The target is the bacterial heme-degrading monooxygenase HmoA: MLTRDTILETAIFDILPGRGGDFEAAIAQALPLLAATEGYLTHRVRRCVEDPNRYLLLVEWRSVADHMEGFRNSPRFPQWRSLIGPFFAVPPQVQHHSFVA

The starting binder is a nanobody, numbered sequentially rather than by an antibody scheme: QVQLVESGGGSVQAGGSLRLSCAASGSISNIAAMGWFRQAPGKEREGVAALFPDWGFTYYANSVKGRFTVSLDNAKNTVYLQMNSLKPEDTALYYCAANPFNYQREIKVSNFDYWGQGTQVTVSA

In silico complex, binder last:
Amino acid sequence: MLTRDTILETAIFDILPGRGGDFEAAIAQALPLLAATEGYLTHRVRRCVEDPNRYLLLVEWRSVADHMEGFRNSPRFPQWRSLIGPFFAVPPQVQHHSFVA
Amino acid sequence: QVQLVESGGGSVQAGGSLRLSCAASGSISNIAAMGWFRQAPGKEREGVAALFPDWGFTYYANSVKGRFTVSLDNAKNTVYLQMNSLKPEDTALYYCAANPFNYQREIKVSNFDYWGQGTQVTVSA
């Protein structure tokens, strides 16, 4: 549910060539860790059509702090990192967005 | 809020070493990216080295790769730049910079929100 008070995280993942299938399996295993976090609302994962090594994770949070302090400082974050981090070619690009329309 | 204070600059002959320190006030665990930049007189500020602690990535400008090492000491809330095999062209004012969120991958001035005051490094021939 979109509201004026929620925050949309966008995370862009660039994956090592040839590792997309393994990454897809890994992130499916990792997403419950994210979803267990207080303030998590929903997520979507998409693969970029123009660059098959690029993925977009969208996560709706009640607040930036629920993501950047709540999830990032939890014991679940090291598990998240260990599951999906090995597939990254470069650091993820992560930003937070407030509602406009 | 993060405040950054650099130290460790000085004068050294070519071939020498210096270690720059960047002490952060506030929690270093809230910093998604740390970078070292430098500015020589009459030149634009350029990225030297960066680290993304959450994912274990480090980056170096081609001109310093193999000579400089960036590292983080969480216990001291301090980021270091070890500079070995220094050259006269390394002479510059060196700045520490930080971003509390993992935003953009490019190591450029506009991607960093917090800056130190700079510390001078002078390398004589």

The target site combines a helical face, including M68, E69, R72, F77 and R81, with a loop from F88 to P92 and strand residues D14, R54, Q93 and V94. The binder's CDR1 initially meets R72, its CDR2 spans the helices and loop, and its CDR3 lies along the strands.

All structures and binding outcomes here are computed, not measured. Each step makes replacements in the binder and is compared with the reference, the best design so far.

What is the predicted verdict on F57→W + Q104→L + R105→L: tighter, looser or the same binding?

Looser, and the variant has no reliable pose. In the reference, the binder's F57 covers target residues F88 to P91, while Q104 only grazes the target. R105 forms a salt bridge with target D14 and hydrogen bonds to the backbone of I12 and P91. Leucine can make neither kind of bond, a plausible cost, though the replacements are not separated.

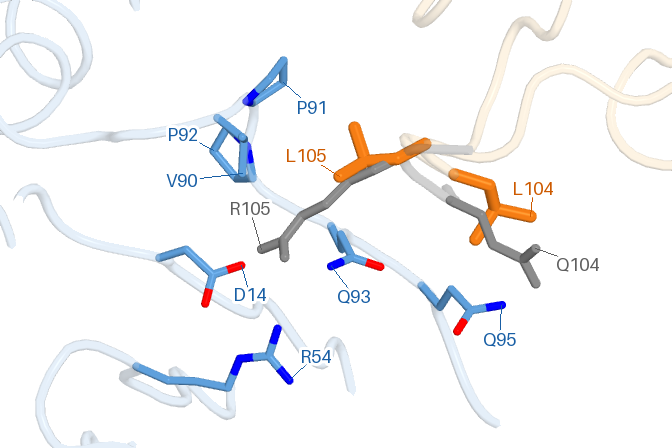
R105→L and Q104→L near target D14, R54 and Q93, with old side chains gray, new ones orange and target residues blue. In every panel, a dashed line is a polar contact in that particular model; the text counts only contacts that most of the models share.

Does N30→Y + A32→F + N102→T + Q104→R show enhanced predicted affinity over the reference?

Yes, enhanced, and all four are carried forward. In CDR1, two small residues that brushed target R72 become rings: Y30 rests against target M68 and R72, and F32 against P91. In CDR3, T102 turns a glancing contact into packing on target V94 and a hydrogen bond to its backbone. R104 has no lasting partner here. The added contacts probably outweigh the loss of the bonds from binder S29 and I31 to R72, but no single replacement can take the credit.

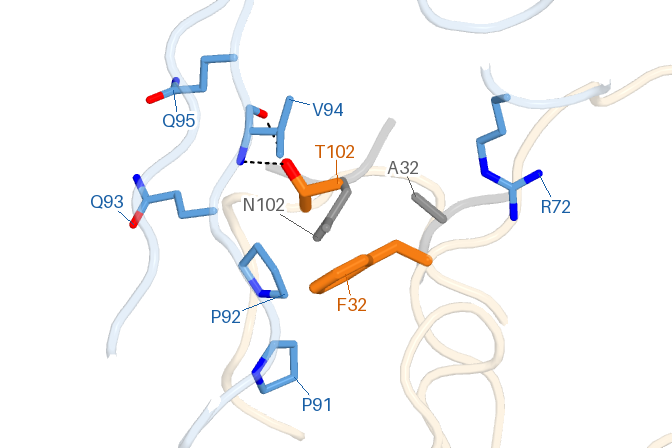
N102→T and A32→F beside target R72, P91 and V94.

Is D54→N + W55→S + F57→Y + Y103→L predicted to weaken or strengthen the grip?

It weakens it greatly, leaving no dependable pose. The binder's D54 had paired with target R72, W55 had lain across R81, G85, F88 and P92, F57 had covered the loop, and Y103 had touched Q93 and Q95. Shrinking a broad tryptophan to serine is a likely cause, though any of the four could contribute.

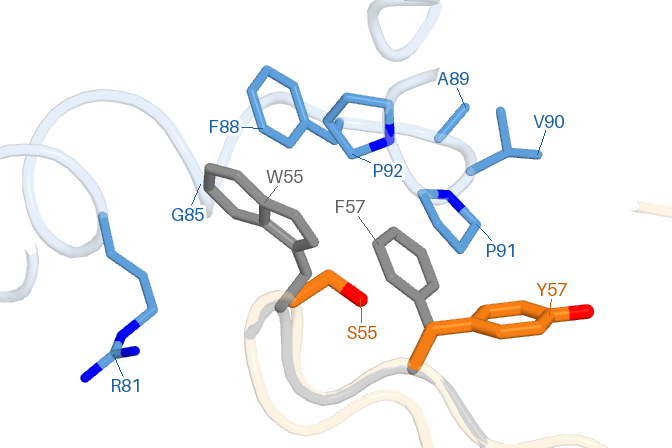
W55→S and F57→Y near target R81, F88 and P91, with the variant laid onto the earlier design's pose.

Does the model make binding tighter, looser or the same with F52→D?

Looser. Both residues contact target P91, but the binder's F32 loses its own hold on that proline, and CDR1 rearranges to hydrogen bond with target M68, E69 and R72. In this setting, the new bonds apparently fail to repay the lost aromatic packing.

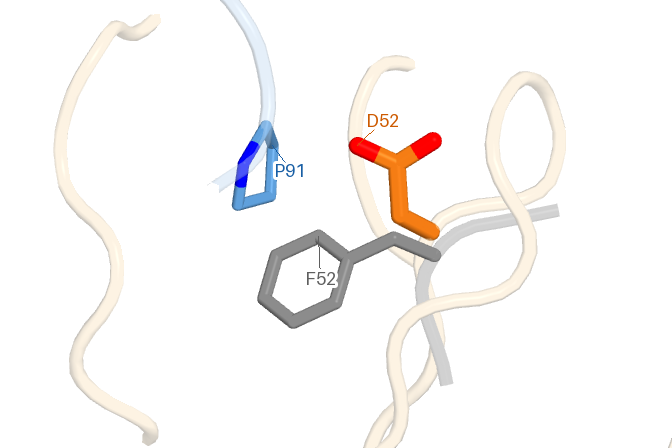
F52→D next to target P91.

Is affinity expected to rise with F57→Y?

No, it falls. Phenylalanine touches target F88, A89, V90 and P91, whereas tyrosine keeps only V90 and P91. The added hydroxyl seems a poor fit against this nonpolar loop, and a new bond from binder Y30 to target E69 does not compensate.

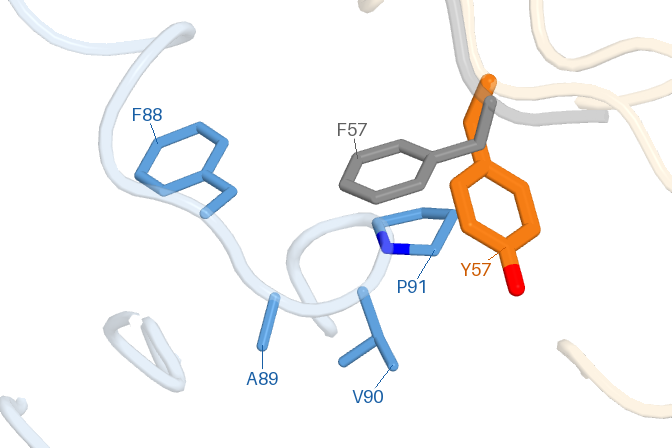
F57→Y against target F88, A89, V90 and P91.

Would F52→D + P53→T + N99→S weaken or strengthen the modelled grip?

It strengthens it, and this becomes the reference. The binder's D52 still contacts target P91, T53 just reaches R81, and position 99 has no stable contact before or after. The pose shifts, with binder S29 bonding to target M68 and R72, and Y30 to E69. F52→D alone brought those same bonds yet fared worse, so the difference lies with one or both companions, perhaps through the shape of the binder's loops.

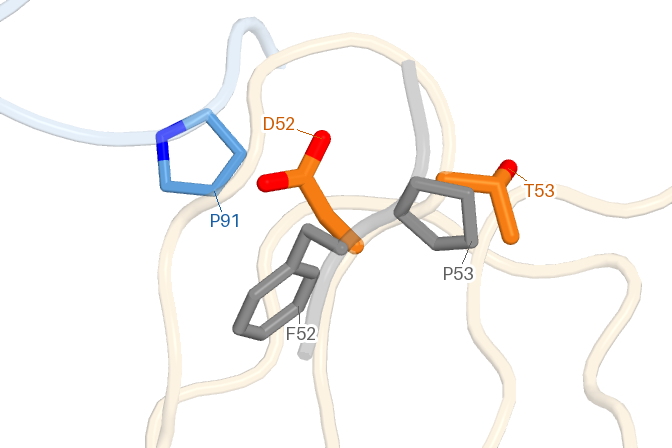
F52→D and P53→T near target P91.

How does predicted binding come out with F32→M: tighter, looser or the same?

Looser. In the shifted pose, the binder's F32 sits against target M68, R72 and V94. Methionine only skims the first two. A rigid ring probably fills this space between helix and strand better than a flexible chain does.

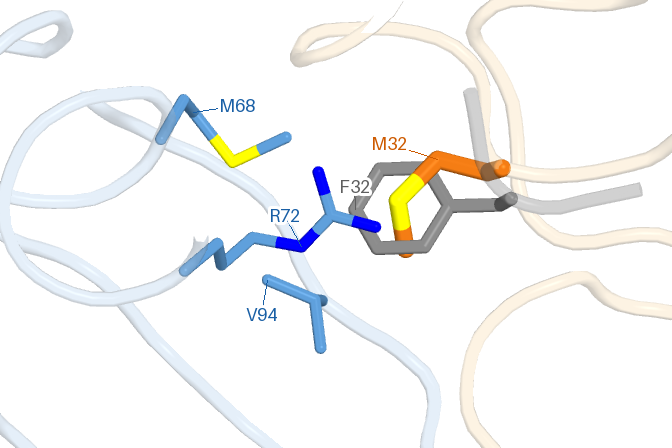
F32→M among target M68, R72 and V94.

Does Y59→I enhance the computed affinity?

No, it is greatly diminished. The binder's tyrosine only brushes target P91, and isoleucine makes no lasting contact. So small a change in contacts does not explain the result, although the tyrosine may support neighboring binder residues.

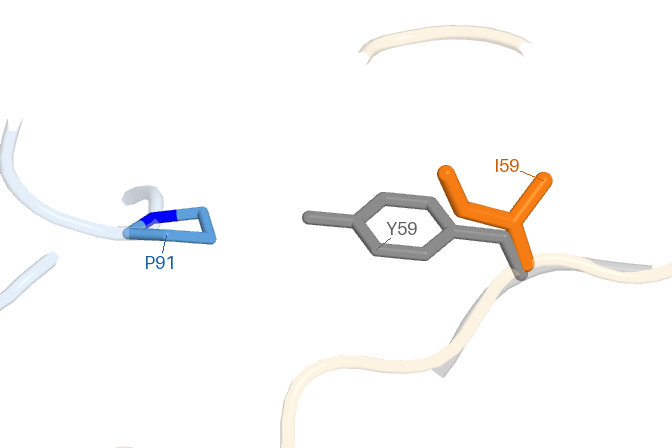
Y59→I near target P91.

What does E106→Y do to the predicted grip?

It strengthens it, and Y106 is kept. The binder's glutamate had no steady partner, while tyrosine lies against target P91. Binder Y103 also gains a backbone hydrogen bond with target Q93. Aromatic rings stack well on proline, which likely accounts for the gain.

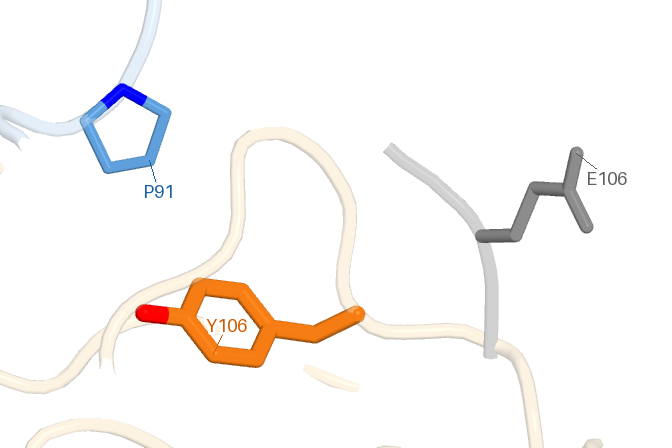
E106→Y beside target P91, with the old binder laid onto the new pose.

Tighter, looser or the same: what is the prediction for A33→T + I107→L + F112→Y?

Much looser. None of these positions holds a contact with the target, before or after. Yet the binder's T102 loses its packing on target Q93 and V94, and Y103 its bond to Q93. This suggests that one or more of the original residues help position CDR3.

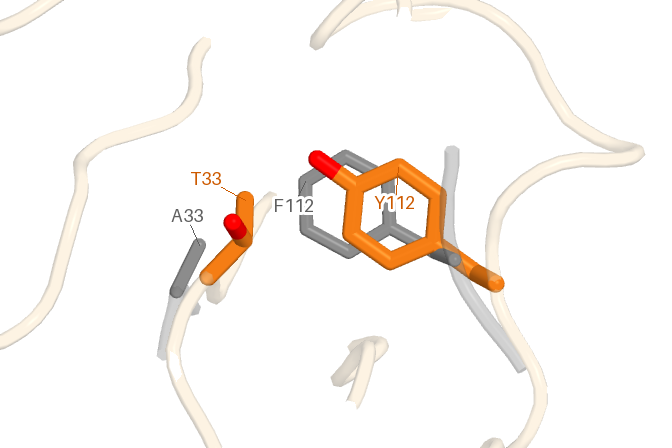
A33→T and F112→Y, with no target residue close enough to be drawn.

Does the K108→G variant have higher predicted affinity than the reference?

No, it is comparable, and the reference stays. Neither lysine nor glycine engages the target, so this side chain appears dispensable. A new bond from binder S29 to target N73 makes no evident difference.

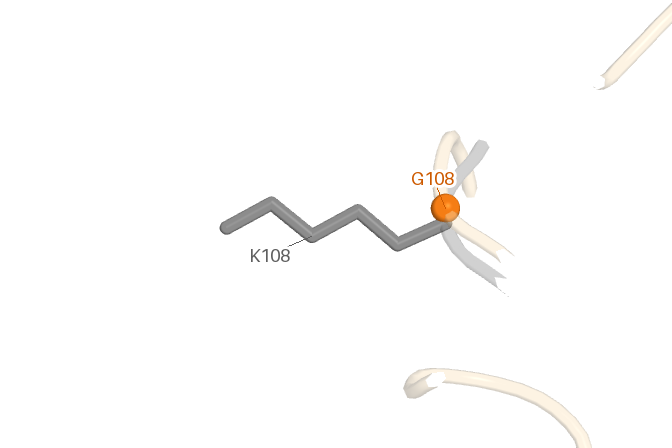
K108→G, with no target residue near enough to be shown.

Is the grip expected to weaken or strengthen with Y30→T + F57→L + T102→I + R104→V?

It weakens sharply, and no convincing pose emerges. The binder's Y30 had bonded to target E69, F57 had covered the loop, and T102 had bonded to the backbone of V94. R104, in the current reference, forms a salt bridge with target D14. Two rings and several polar groups go at once, so the cause cannot be narrowed down.

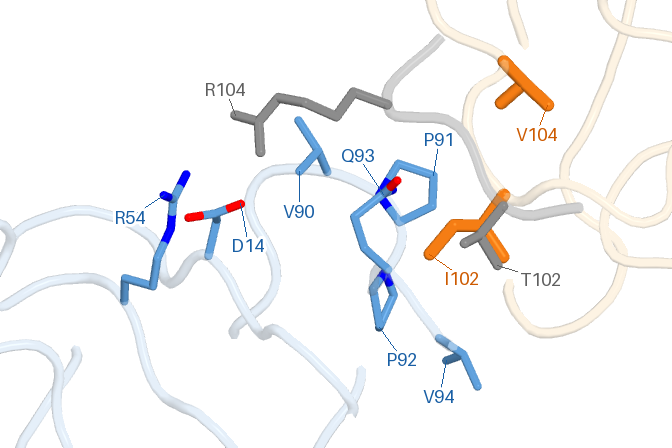
T102→I and R104→V near target D14, Q93 and V94, with the variant laid onto the earlier design's pose.

What is the computed verdict on S29→V + F32→Q + W55→I + Y59→F?

Much looser, again without a trustworthy pose. The binder's S29 had bonded through its backbone to target R72, and Y59 had grazed P91. The larger losses are probably F32, between helix and strand, and W55, which spanned target R81, I84, G85, F88, P91 and P92. Neither glutamine nor isoleucine offers a comparable flat surface.

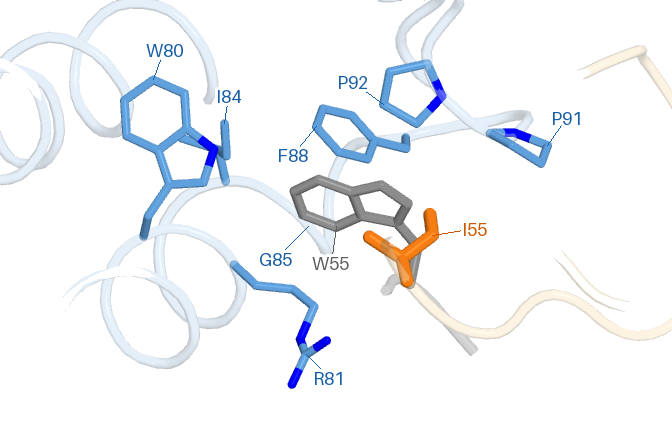
W55→I facing target R81, I84, G85, F88 and P92.

Is predicted affinity enhanced by D54→S?

No, it is comparable, so the binder keeps D54. Serine trades the salt bridge with target R72 for a hydrogen bond and still contacts F77. A negative charge seems unnecessary here.

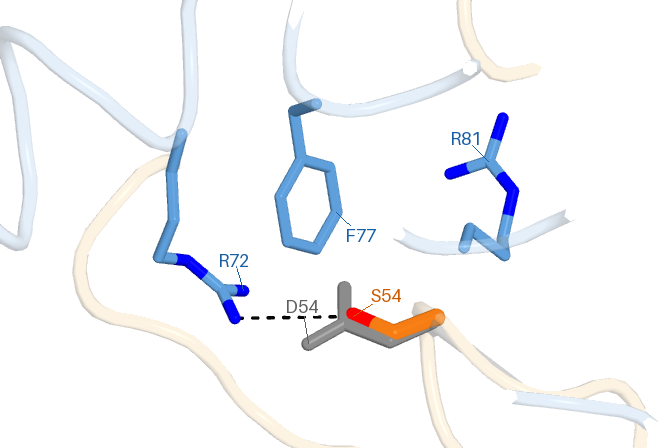
D54→S near target R72, F77 and R81.

Does F57→L + Y59→F + Y106→H loosen or firm up the modelled grip?

It loosens it greatly. The binder's L57 loses target F88 and A89, just as tyrosine did, and H106 leaves P91, although F59 now packs there. The bonds from binder Y103 to target Q93 and from R104 to D14 also go, despite a few gains nearby. Poorer coverage of the target loop is a likely explanation.

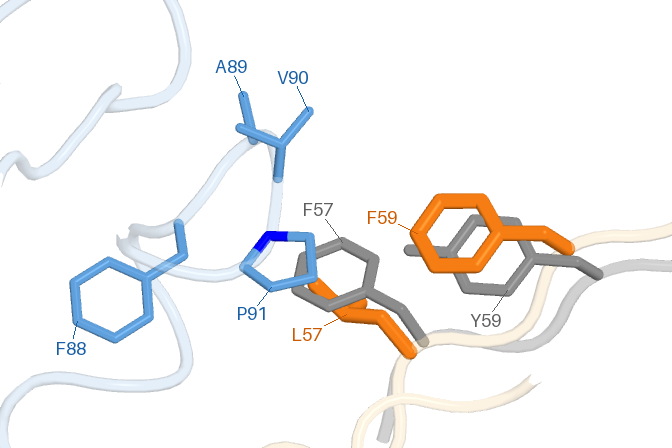
F57→L and Y59→F along target F88, A89, V90 and P91.

Is binding predicted to be tighter, looser or the same with I28→T + Y30→G + R104→Q?

Much looser. Binder position 28 has no steady contact either way. Glycine gives up Y30's packing on target M68 and E69 and its bond to E69, while Q104 loses the pairing with target D14. Further off, binder F32 leaves target V94 and Y106 leaves P91, suggesting that the whole interface is disturbed.

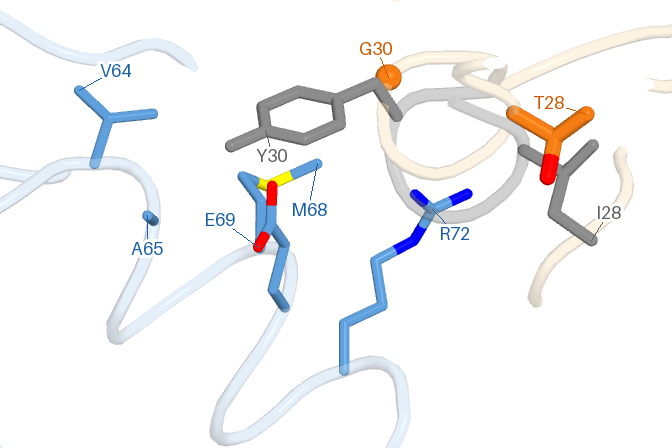
Y30→G and I28→T near target M68, E69 and R72.

Does D54→P improve the expected affinity?

No, it is comparable, and the reference stands. Proline drops the salt bridge with target R72 but keeps the contact with F77, and binder W55 gains one with target W80. Aspartate, serine and proline all touch F77, so a compact fit may matter more than bonding to R72.

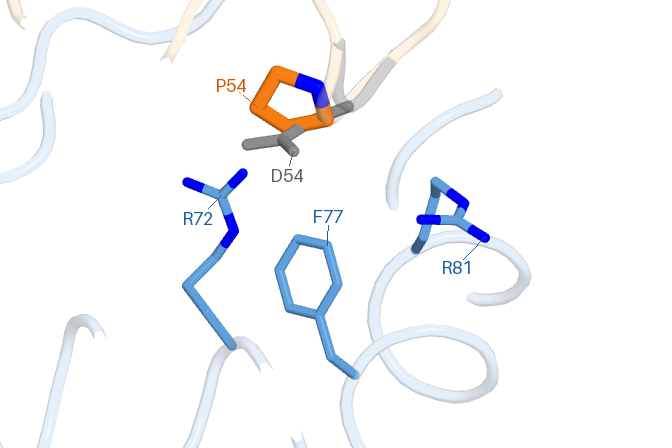
D54→P beside target R72, F77 and R81.

Would R104→Q weaken or strengthen the predicted grip?

Neither, it is essentially unchanged, and R104 stays. Glutamine hydrogen bonds to target D14, packs against V90 and Q93, and avoids placing a positive charge near target R54. These effects may offset the lost salt bridge. The earlier large drop with this replacement therefore depended on its companions, most plausibly Y30→G.

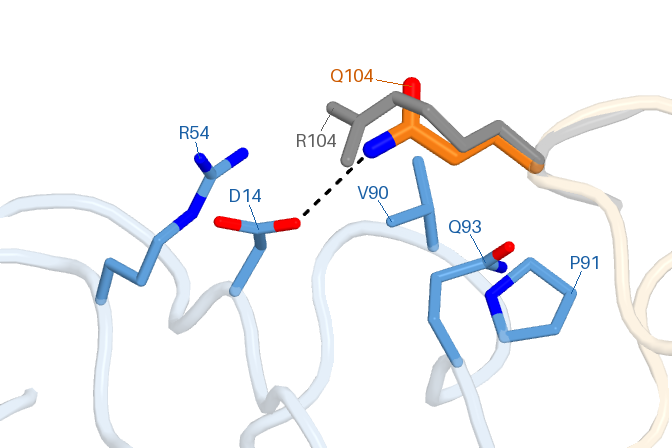
R104→Q among target D14, R54, V90 and Q93.

The best design carries N30→Y + A32→F + F52→D + P53→T + N99→S + N102→T + Q104→R + E106→Y. It is predicted to bind far better than the start, with a confidently modelled interface: QVQLVESGGGSVQAGGSLRLSCAASGSISYIFAMGWFRQAPGKEREGVAALDTDWGFTYYANSVKGRFTVSLDNAKNTVYLQMNSLKPEDTALYYCAASPFTYRRYIKVSNFDYWGQGTQVTVSA

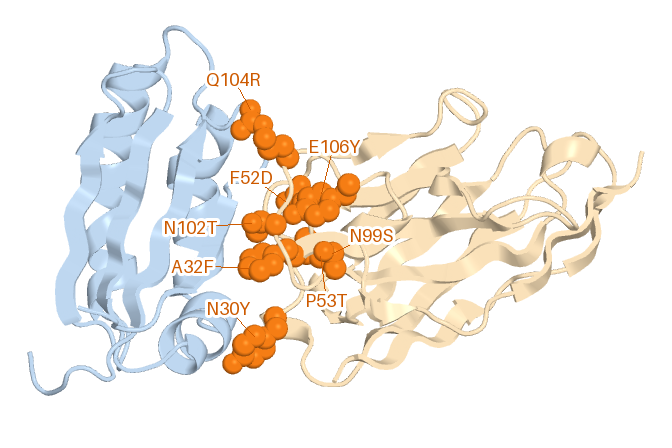
The final complex, with the target pale blue, the binder pale orange and side chains that differ from the start as orange spheres.

Against this target, the predictions favor aromatic coverage of the nonpolar loop and the neighboring helices. In the binder, that means phenylalanine at 57 along target F88 to P91, tyrosine at 106 on P91, and phenylalanine at 32 against M68, R72 and V94. They also favor W55 between helix and loop, Y30 at target M68 and E69, and T102 bonding to the target strand, though these were only changed in groups. The salt bridges look optional: binder position 54 accepts aspartate, serine or proline, and 104 accepts arginine or glutamine.

The predictions argue against tyrosine at 57, methionine at 32, isoleucine at 59, and aspartate at 52 without its accompanying replacements. They also suggest caution in changing binder positions 33, 107 and 112 together, since residues that never hold the target may still shape the loops that do.